# Shaping a nanobody against a DUF192 domain protein

The starting design is a 118-residue nanobody, modelled against a DUF192 domain-containing protein from candidate-phyla bacteria.

Target: MATALAFWGHTFIPATPAVDIGRVHIPVEIARDDASLQKGLSGRVSLDPEKGMLFVFPKPDIYPFWMPDMYFPIDIIWINSGYVVDITADVPNDFDPHNPKFYAPKTPVQYVLEVNAGFARTQNINIGDKAVLRI

Starting nanobody: EVQLVESGGGLVQPGGSLRLSCTASGMISGFNMMGWYRQAPGNQRELAATIQSNGDKIYADSVKGRFTISRDKNTVYLQMNSLKPEDTAVYYCHLAIQLTPAPGRMYWGQGTQVTVSS

The predicted pose of the binder on its target:
């Protein structure tokens, strides 16, 4: 009998993982193990307009991203210490393996949120916004 | 195993110039990004300038027009002109090879001090 579950005052139905940026609630898939971190959104034909993928790294660092096998453009929202610290908007899905392009944050980050291109603008997400991880 | 050897730091008056260099000792294969991040006392490490193997350059807004990054094979150079006291920091060479989420392919130099004061 799980009596410890009763002390929290909550139902223990697992919540869908999400990132809250200000008032914007963004359901996410989590990329945390080596395989999911490498794959990311590659090979996927689309991403739900309201959803994202959250990359979870073991420590803050400068993590360069490439966009191999992407079928749609994205915004990259770089998160550290509970805040949006950088945004790389409108990353195209035109990766060329003979001339690859890297996308990197200006300061160290532990979390990276990928969403459809234009999402940050449409939702008025800006550098300095508070980011709460529901993971 | 790659090591980064930086040089060119020092003490300079405001308005002066310095040229940093960083050489990667060891084999670099694949696509990569090199450049400098800097850290002033009490602050986090932040971008100064980077250059990718395809030639693309990225500068922090605070240094644009004053700093020029260039690259010759495994050596990256940062020409710093019109230096200001706000540029005082330890400048760390950074190398990222063959992008993966795994941090074992990111390298940092030991840092070189740049001090701008009268």

The binder's CDR3 lies across target F57, D61–P64 and W66. CDR1 and CDR2 gather around target F102, while framework residues meet target I62, K106 and T107. Numbering is sequential along each chain, with no antibody scheme.

All structures and binding outcomes here are computed, and none is confirmed by measurement. Each round changes the best design so far and is compared with it.

## The tip of CDR3

Round 1. Binder T100 grazes target Q38, and binder P101 rests on target F57. Do T100I and P101G improve binding, or are they a liability?

Prediction: They improve binding, and both are kept. I100 brushes target W66, G101 brushes Q38, and binder N54 loses a hydrogen bond to the backbone of target P100. These sparse contacts do not explain the gain.

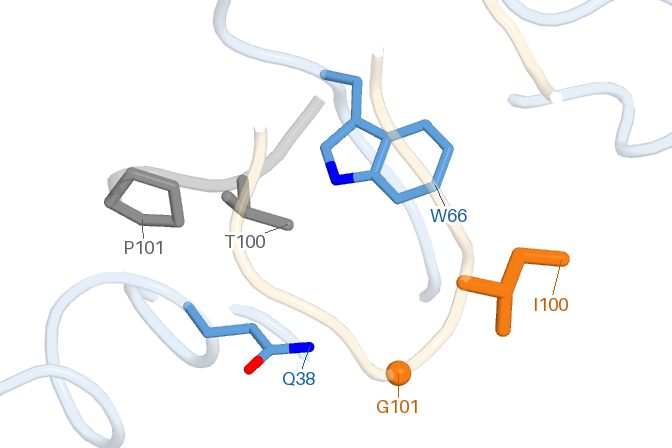
T100I and P101G near target Q38 and W66, with old side chains gray, new ones orange and target residues blue. Dashes in these pictures mark polar contacts in a single prediction; a bond that most other predictions lack is treated as absent in the text.

Round 2. Binder I100 and G101 lightly touch target W66 and Q38, respectively. With I100P and G101P, would the complex be more or less stable?

Prediction: Less stable. The first proline grazes Q38, the second forms a backbone hydrogen bond to it, and binder N54 regains its lost bond. Binder M33, however, leaves target A104. Consecutive prolines may restrict the loop too much.

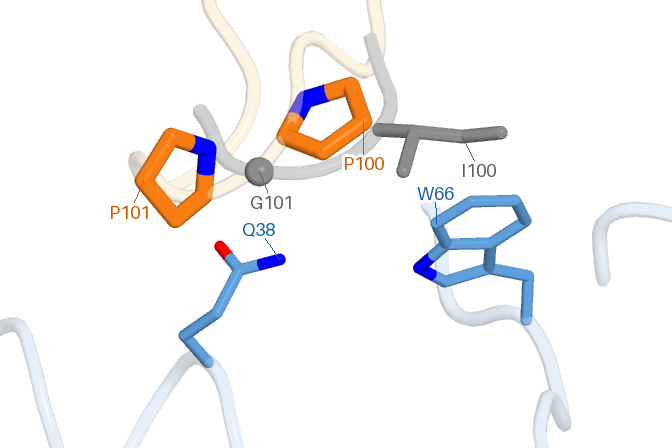
I100P and G101P beside target Q38 and W66.

## CDR2 together with CDR3

Round 3. Binder D56 in CDR2 skims target K101, and A102 in CDR3 skims Q38. Does pairing D56G with A102P improve or worsen binding?

Prediction: It worsens binding, although the proline settles against target L37, Q38, F55 and F65. G56 has no lasting contact, and binder M33 again leaves A104. Losing an acid near a lysine, or stiffening CDR3, may outweigh the added packing.

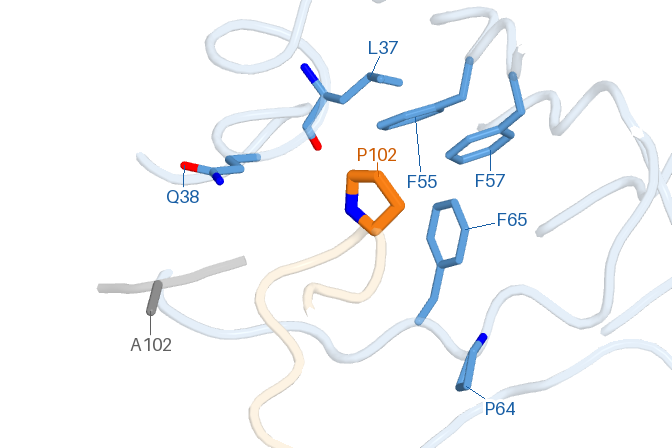
A102P with target L37, Q38, F55, F57, P64 and F65.

Round 4. Binder Q52 lies against target F102 and hydrogen-bonds to its backbone, while binder L99 now only grazes W66. Are Q52R and L99R a help or a liability?

Prediction: A severe liability, leaving no reliable binding pose. Arginine at 52 may disrupt the fit against F102 and put positive charge near target K101, though L99R could also contribute.

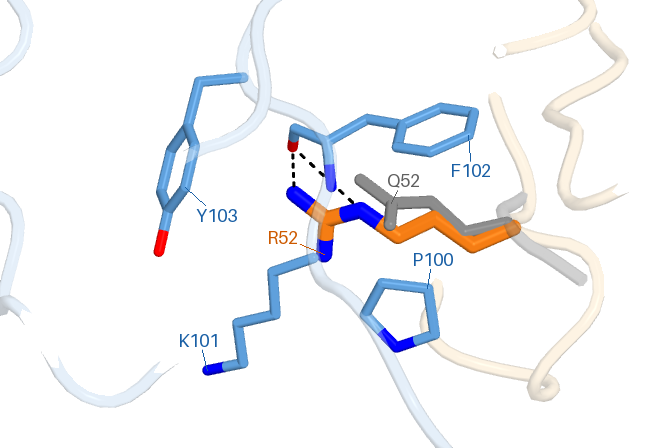
Q52R by target P100, K101, F102 and Y103.

Round 5. In CDR3, L99 has slight contact with target W66, and G101 with Q38. Would L99V and G101Y make the complex more or less stable?

Prediction: About equally stable, so neither is kept. Both new residues merely brush Q38, and binder N54 recovers its bond to target P100. The tyrosine ring apparently finds no pocket to fill.

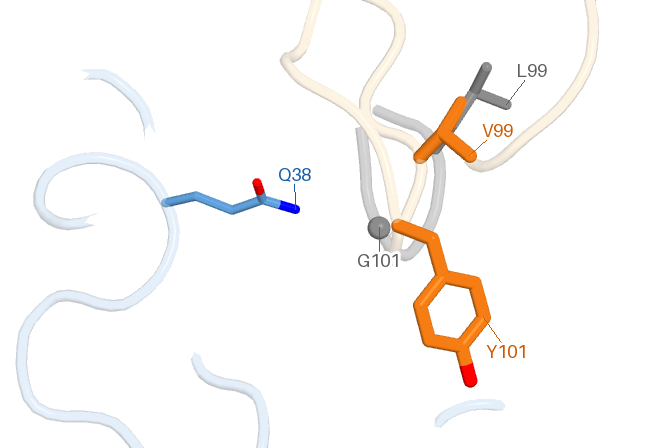
L99V and G101Y near target Q38.

Round 6. Binder Q52 holds target F102, and nearby N54 touches and hydrogen-bonds to target N99. Do Q52S and N54V improve or worsen binding?

Prediction: They worsen it greatly, and the binder cannot be placed with confidence. Serine may be too short to replace glutamine, and valine's side chain cannot hydrogen-bond. Round 4 also removes Q52, which suggests it matters, though neither round isolates it.

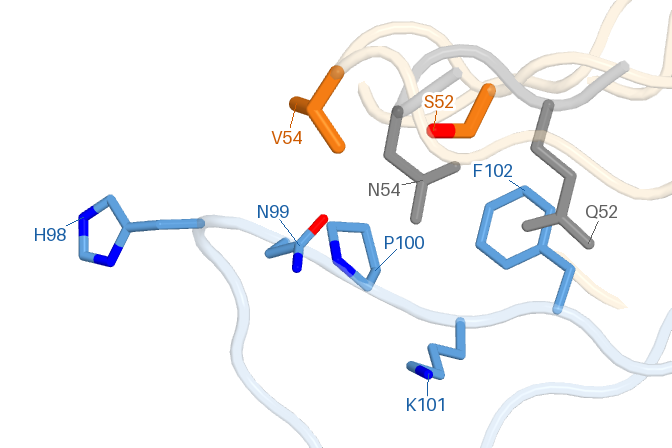
Q52S and N54V alongside target H98, N99, P100, K101 and F102.

Round 7. Binder A96, near the base of CDR3, sits against target P64. Does A96R improve binding, or is it a liability?

Prediction: It is a major liability, with no dependable pose. This single change suggests that the space beside P64 suits a methyl group and cannot take a long, charged side chain.

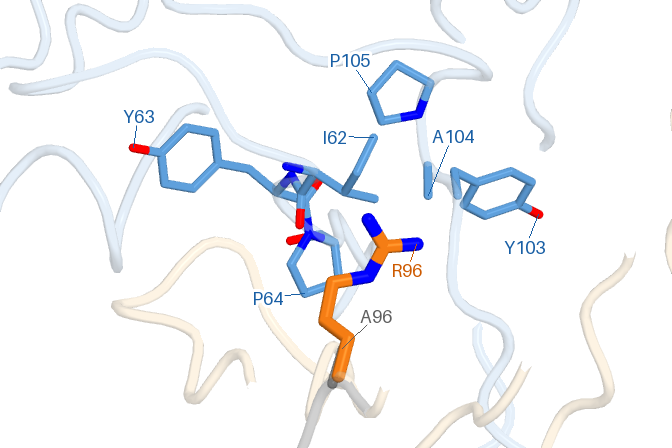
A96R among target I62, Y63, P64, Y103, A104 and P105.

Round 8. Binder I58 in CDR2 has no consistent target contact, and A102 in CDR3 just reaches Q38. If I58E and A102R go in, is the complex more or less stable?

Prediction: Much more stable, and both are carried forward. The pose shifts, and E58 forms a salt bridge with target K106. R102 forms another with target E114, lies against F65 and P68, and hydrogen-bonds to the backbones of Q38 and W66. Binder I100 now packs against Q38, and binder P103 against F57.

Each new charge finds an opposite partner, which probably helps anchor two separate parts of the interface. This round cannot divide the credit between them.

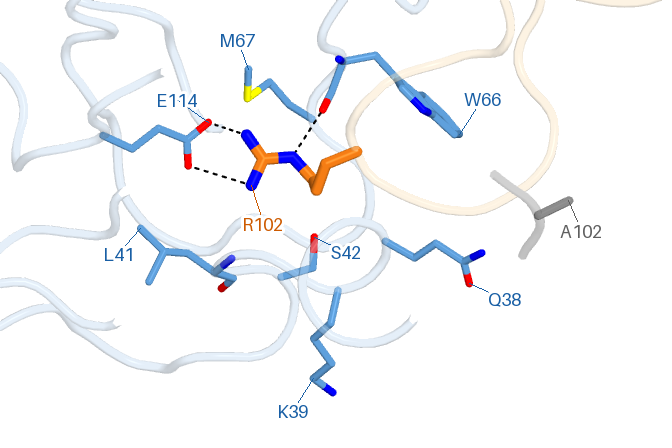
A102R with target Q38, K39, L41, S42, W66, M67 and E114.

Round 9. Binder I100 leans on target Q38, and G104 shares a backbone hydrogen bond with target P64. Do I100S and G104N improve or worsen binding?

Prediction: They worsen it. Both new residues only skim Q38, and the bond to P64 disappears. Serine offers less packing surface than isoleucine, and asparagine may disturb the backbone's approach to P64.

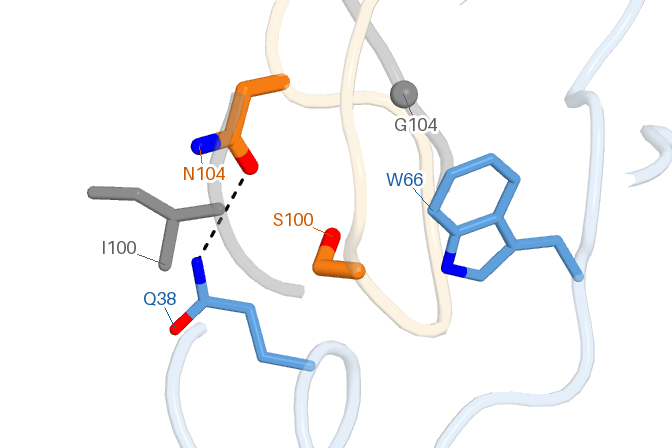
I100S and G104N near target Q38 and W66.

Round 10. Binder N54 hydrogen-bonds to target N99, and G104 to the backbone of P64. Are N54R and G104S an improvement or a liability?

Prediction: Neither; the pair is neutral and is set aside. R54 bonds to the backbone of N99 and lies along target K101. S104 preserves the P64 bond and touches target F102, while binder I100 loses its packing on Q38. Glycine seems dispensable at 104 if a small replacement keeps the backbone bond.

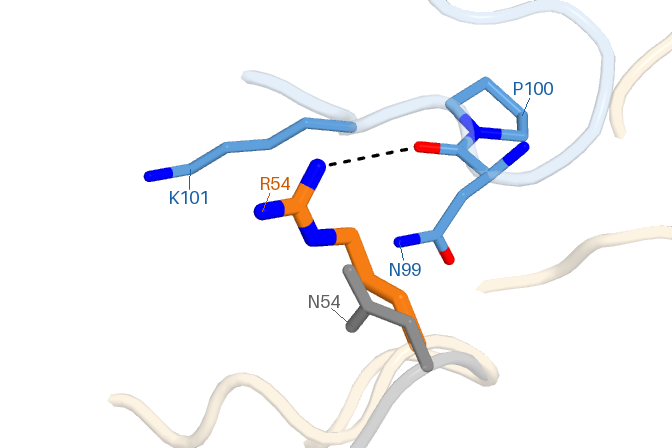
N54R beside target N99, P100 and K101.

## CDR3 and CDR1

Round 11. Binder L99 in CDR3 now makes no persistent contact with the target. Would L99S leave the complex more or less stable?

Prediction: Far more stable, and the change is kept. S99 makes a backbone hydrogen bond to target W66, and binder P103 gains contact with L37. Since the bond uses the backbone, serine probably helps indirectly: replacing an idle hydrophobic side chain with a small polar one may let the loop settle. Valine, paired with G101Y in round 5, brings no such gain.

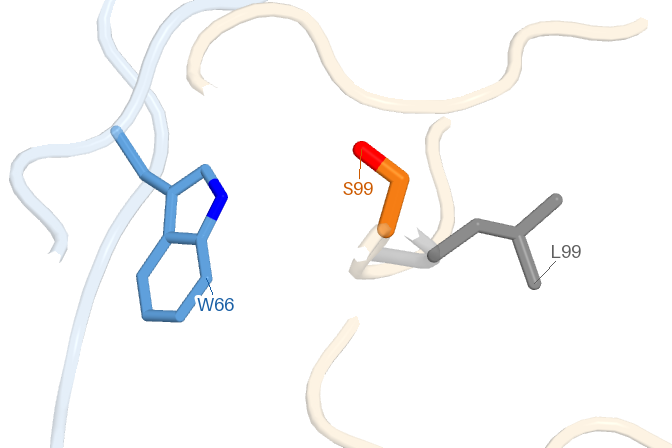
L99S next to target W66.

Round 12. Binder F31 in CDR1 lies against target W66, P100, K101 and F102. Does F31G improve or worsen binding?

Prediction: Neither; it looks neutral, and F31 stays. Glycine only grazes target H98, P100 and F102, and binder Q52 stops packing against F102. New hydrogen bonds may compensate, from binder Y37 to the backbone of target P105 and from binder S53 to N99. A residue with many contacts can still be replaceable.

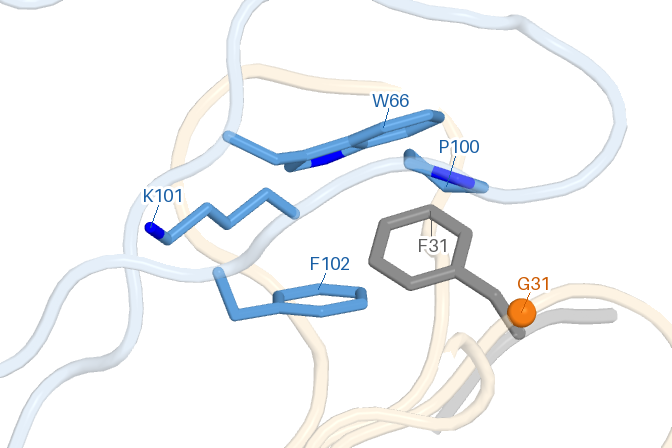
F31G facing target W66, P100, K101 and F102.

Round 13. Binder Q98 rests on target W66. Binder R102 bonds to Q38, W66 and E114 and nestles against F65, P68 and M70. Do Q98K and R102M improve binding, or are they a liability?

Prediction: They are a liability. K98 bonds to the backbone of target P64 and touches W66 and F102, but M102 retains only a glancing contact with Q38. Losing arginine's network is the likelier cause, since methionine has length but no charge to pair with E114.

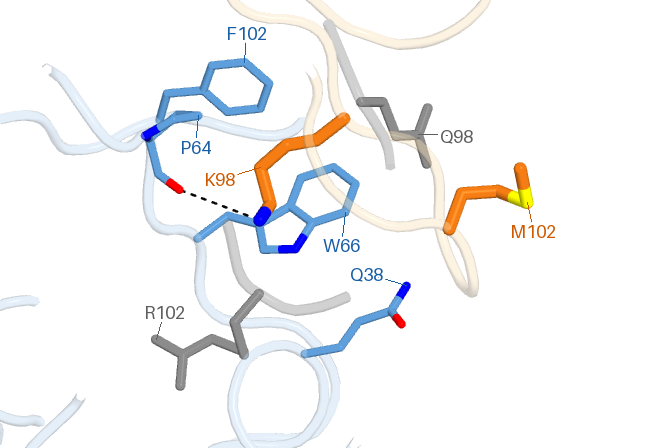
Q98K and R102M with target Q38, P64, W66 and F102.

Round 14. In CDR3, I97 brushes target F102, and P103 sits against L37, F57 and F65. With I97E and P103L, is the complex more or less stable?

Prediction: About equally stable, so both are dropped. E97 remains marginal. L103 keeps proline's hydrophobic partners and adds a backbone hydrogen bond to Q38, while binder F31 loses target W66, K101 and F102. The patch around F57 appears to accept either nonpolar residue.

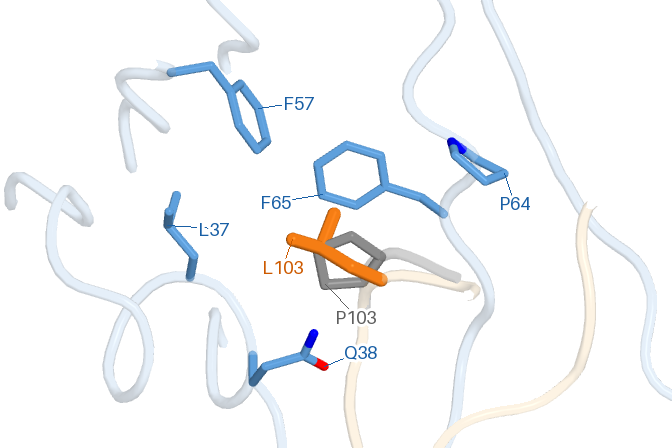
P103L among target L37, Q38, F57, P64 and F65.

Round 15. In CDR1, F31 covers target W66 and P100–F102, and M33 also touches F102. Do F31G and M33A improve or worsen binding?

Prediction: Neither, and the best design so far stands. G31 makes only faint contacts, but A33 still reaches target F102. As in round 12, binder Y37 gains a bond to target P105 and contact with K106, perhaps offsetting the lost bulk.

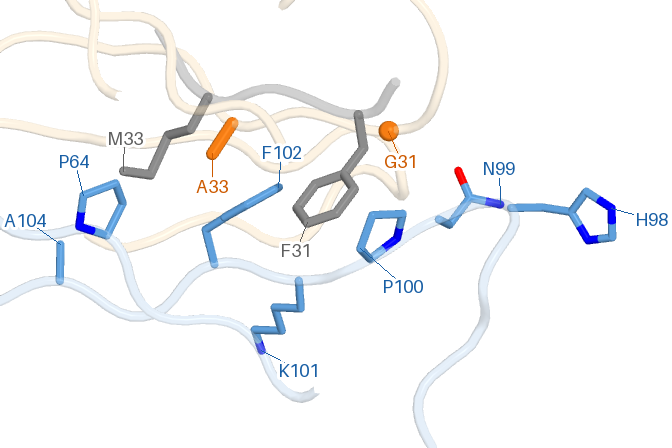
F31G and M33A with target P64, H98, N99, P100, K101, F102 and A104.

Round 16. Binder A96 fits against target P64 and F102, and G104 bonds to the backbone of P64. Do A96R and G104E help binding, or are they a liability?

Prediction: They are a serious liability, and no trustworthy pose emerges. A96R does the same alone in round 7, so crowding beside P64 is a sufficient likely cause. The effect of G104E remains unknown.

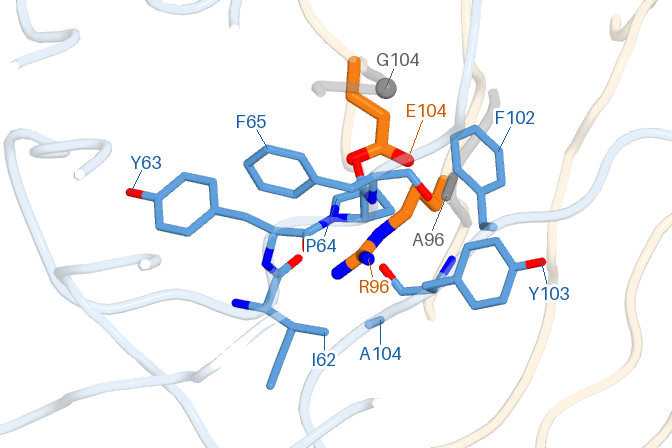
A96R and G104E near target I62, Y63, P64, F65, F102, Y103 and A104.

## What the target asks of a binder

The best design overall comes from round 11 and carries I58E, L99S, T100I, P101G and A102R. It is predicted to bind far better than the start, with a confidently modelled interface.

Final nanobody: EVQLVESGGGLVQPGGSLRLSCTASGMISGFNMMGWYRQAPGNQRELAATIQSNGDKEYADSVKGRFTISRDKNTVYLQMNSLKPEDTAVYYCHLAIQSIGRPGRMYWGQGTQVTVSS

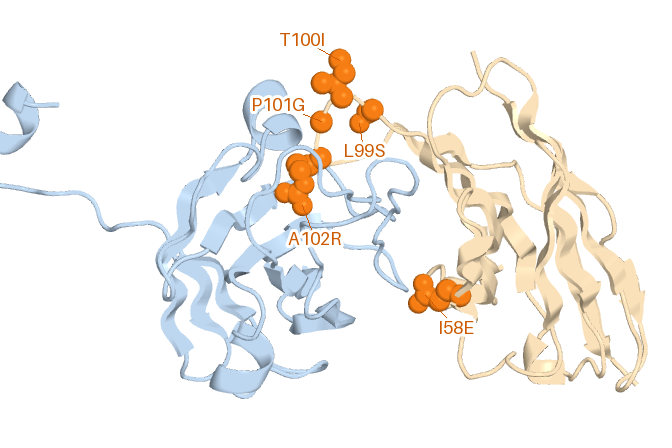
The final complex, with the target pale blue, the binder pale orange and side chains that differ from the start as orange spheres.

The predictions favor a CDR3 whose backbone hydrogen-bonds to target Q38, P64 and W66. That arrangement goes with a small polar serine at binder 99, isoleucine and glycine at 100 and 101, a nonpolar residue at 103, and glycine or serine at 104. They also favor matched charges, with binder R102 reaching target E114, E58 meeting K106, and D56 pairing with K101.

Binder Q52 appears worth keeping against target F102, as does a small residue at 96 beside P64. Framework Y37, L47 and W108 support the interface at target I62 and K106, though their importance is untested. Bulk at binder 31 and 33 looks optional.

The predictions argue most clearly against arginine at 96. From paired changes, they also caution against replacing Q52 or R102, and against crowding positions 100–102 with prolines.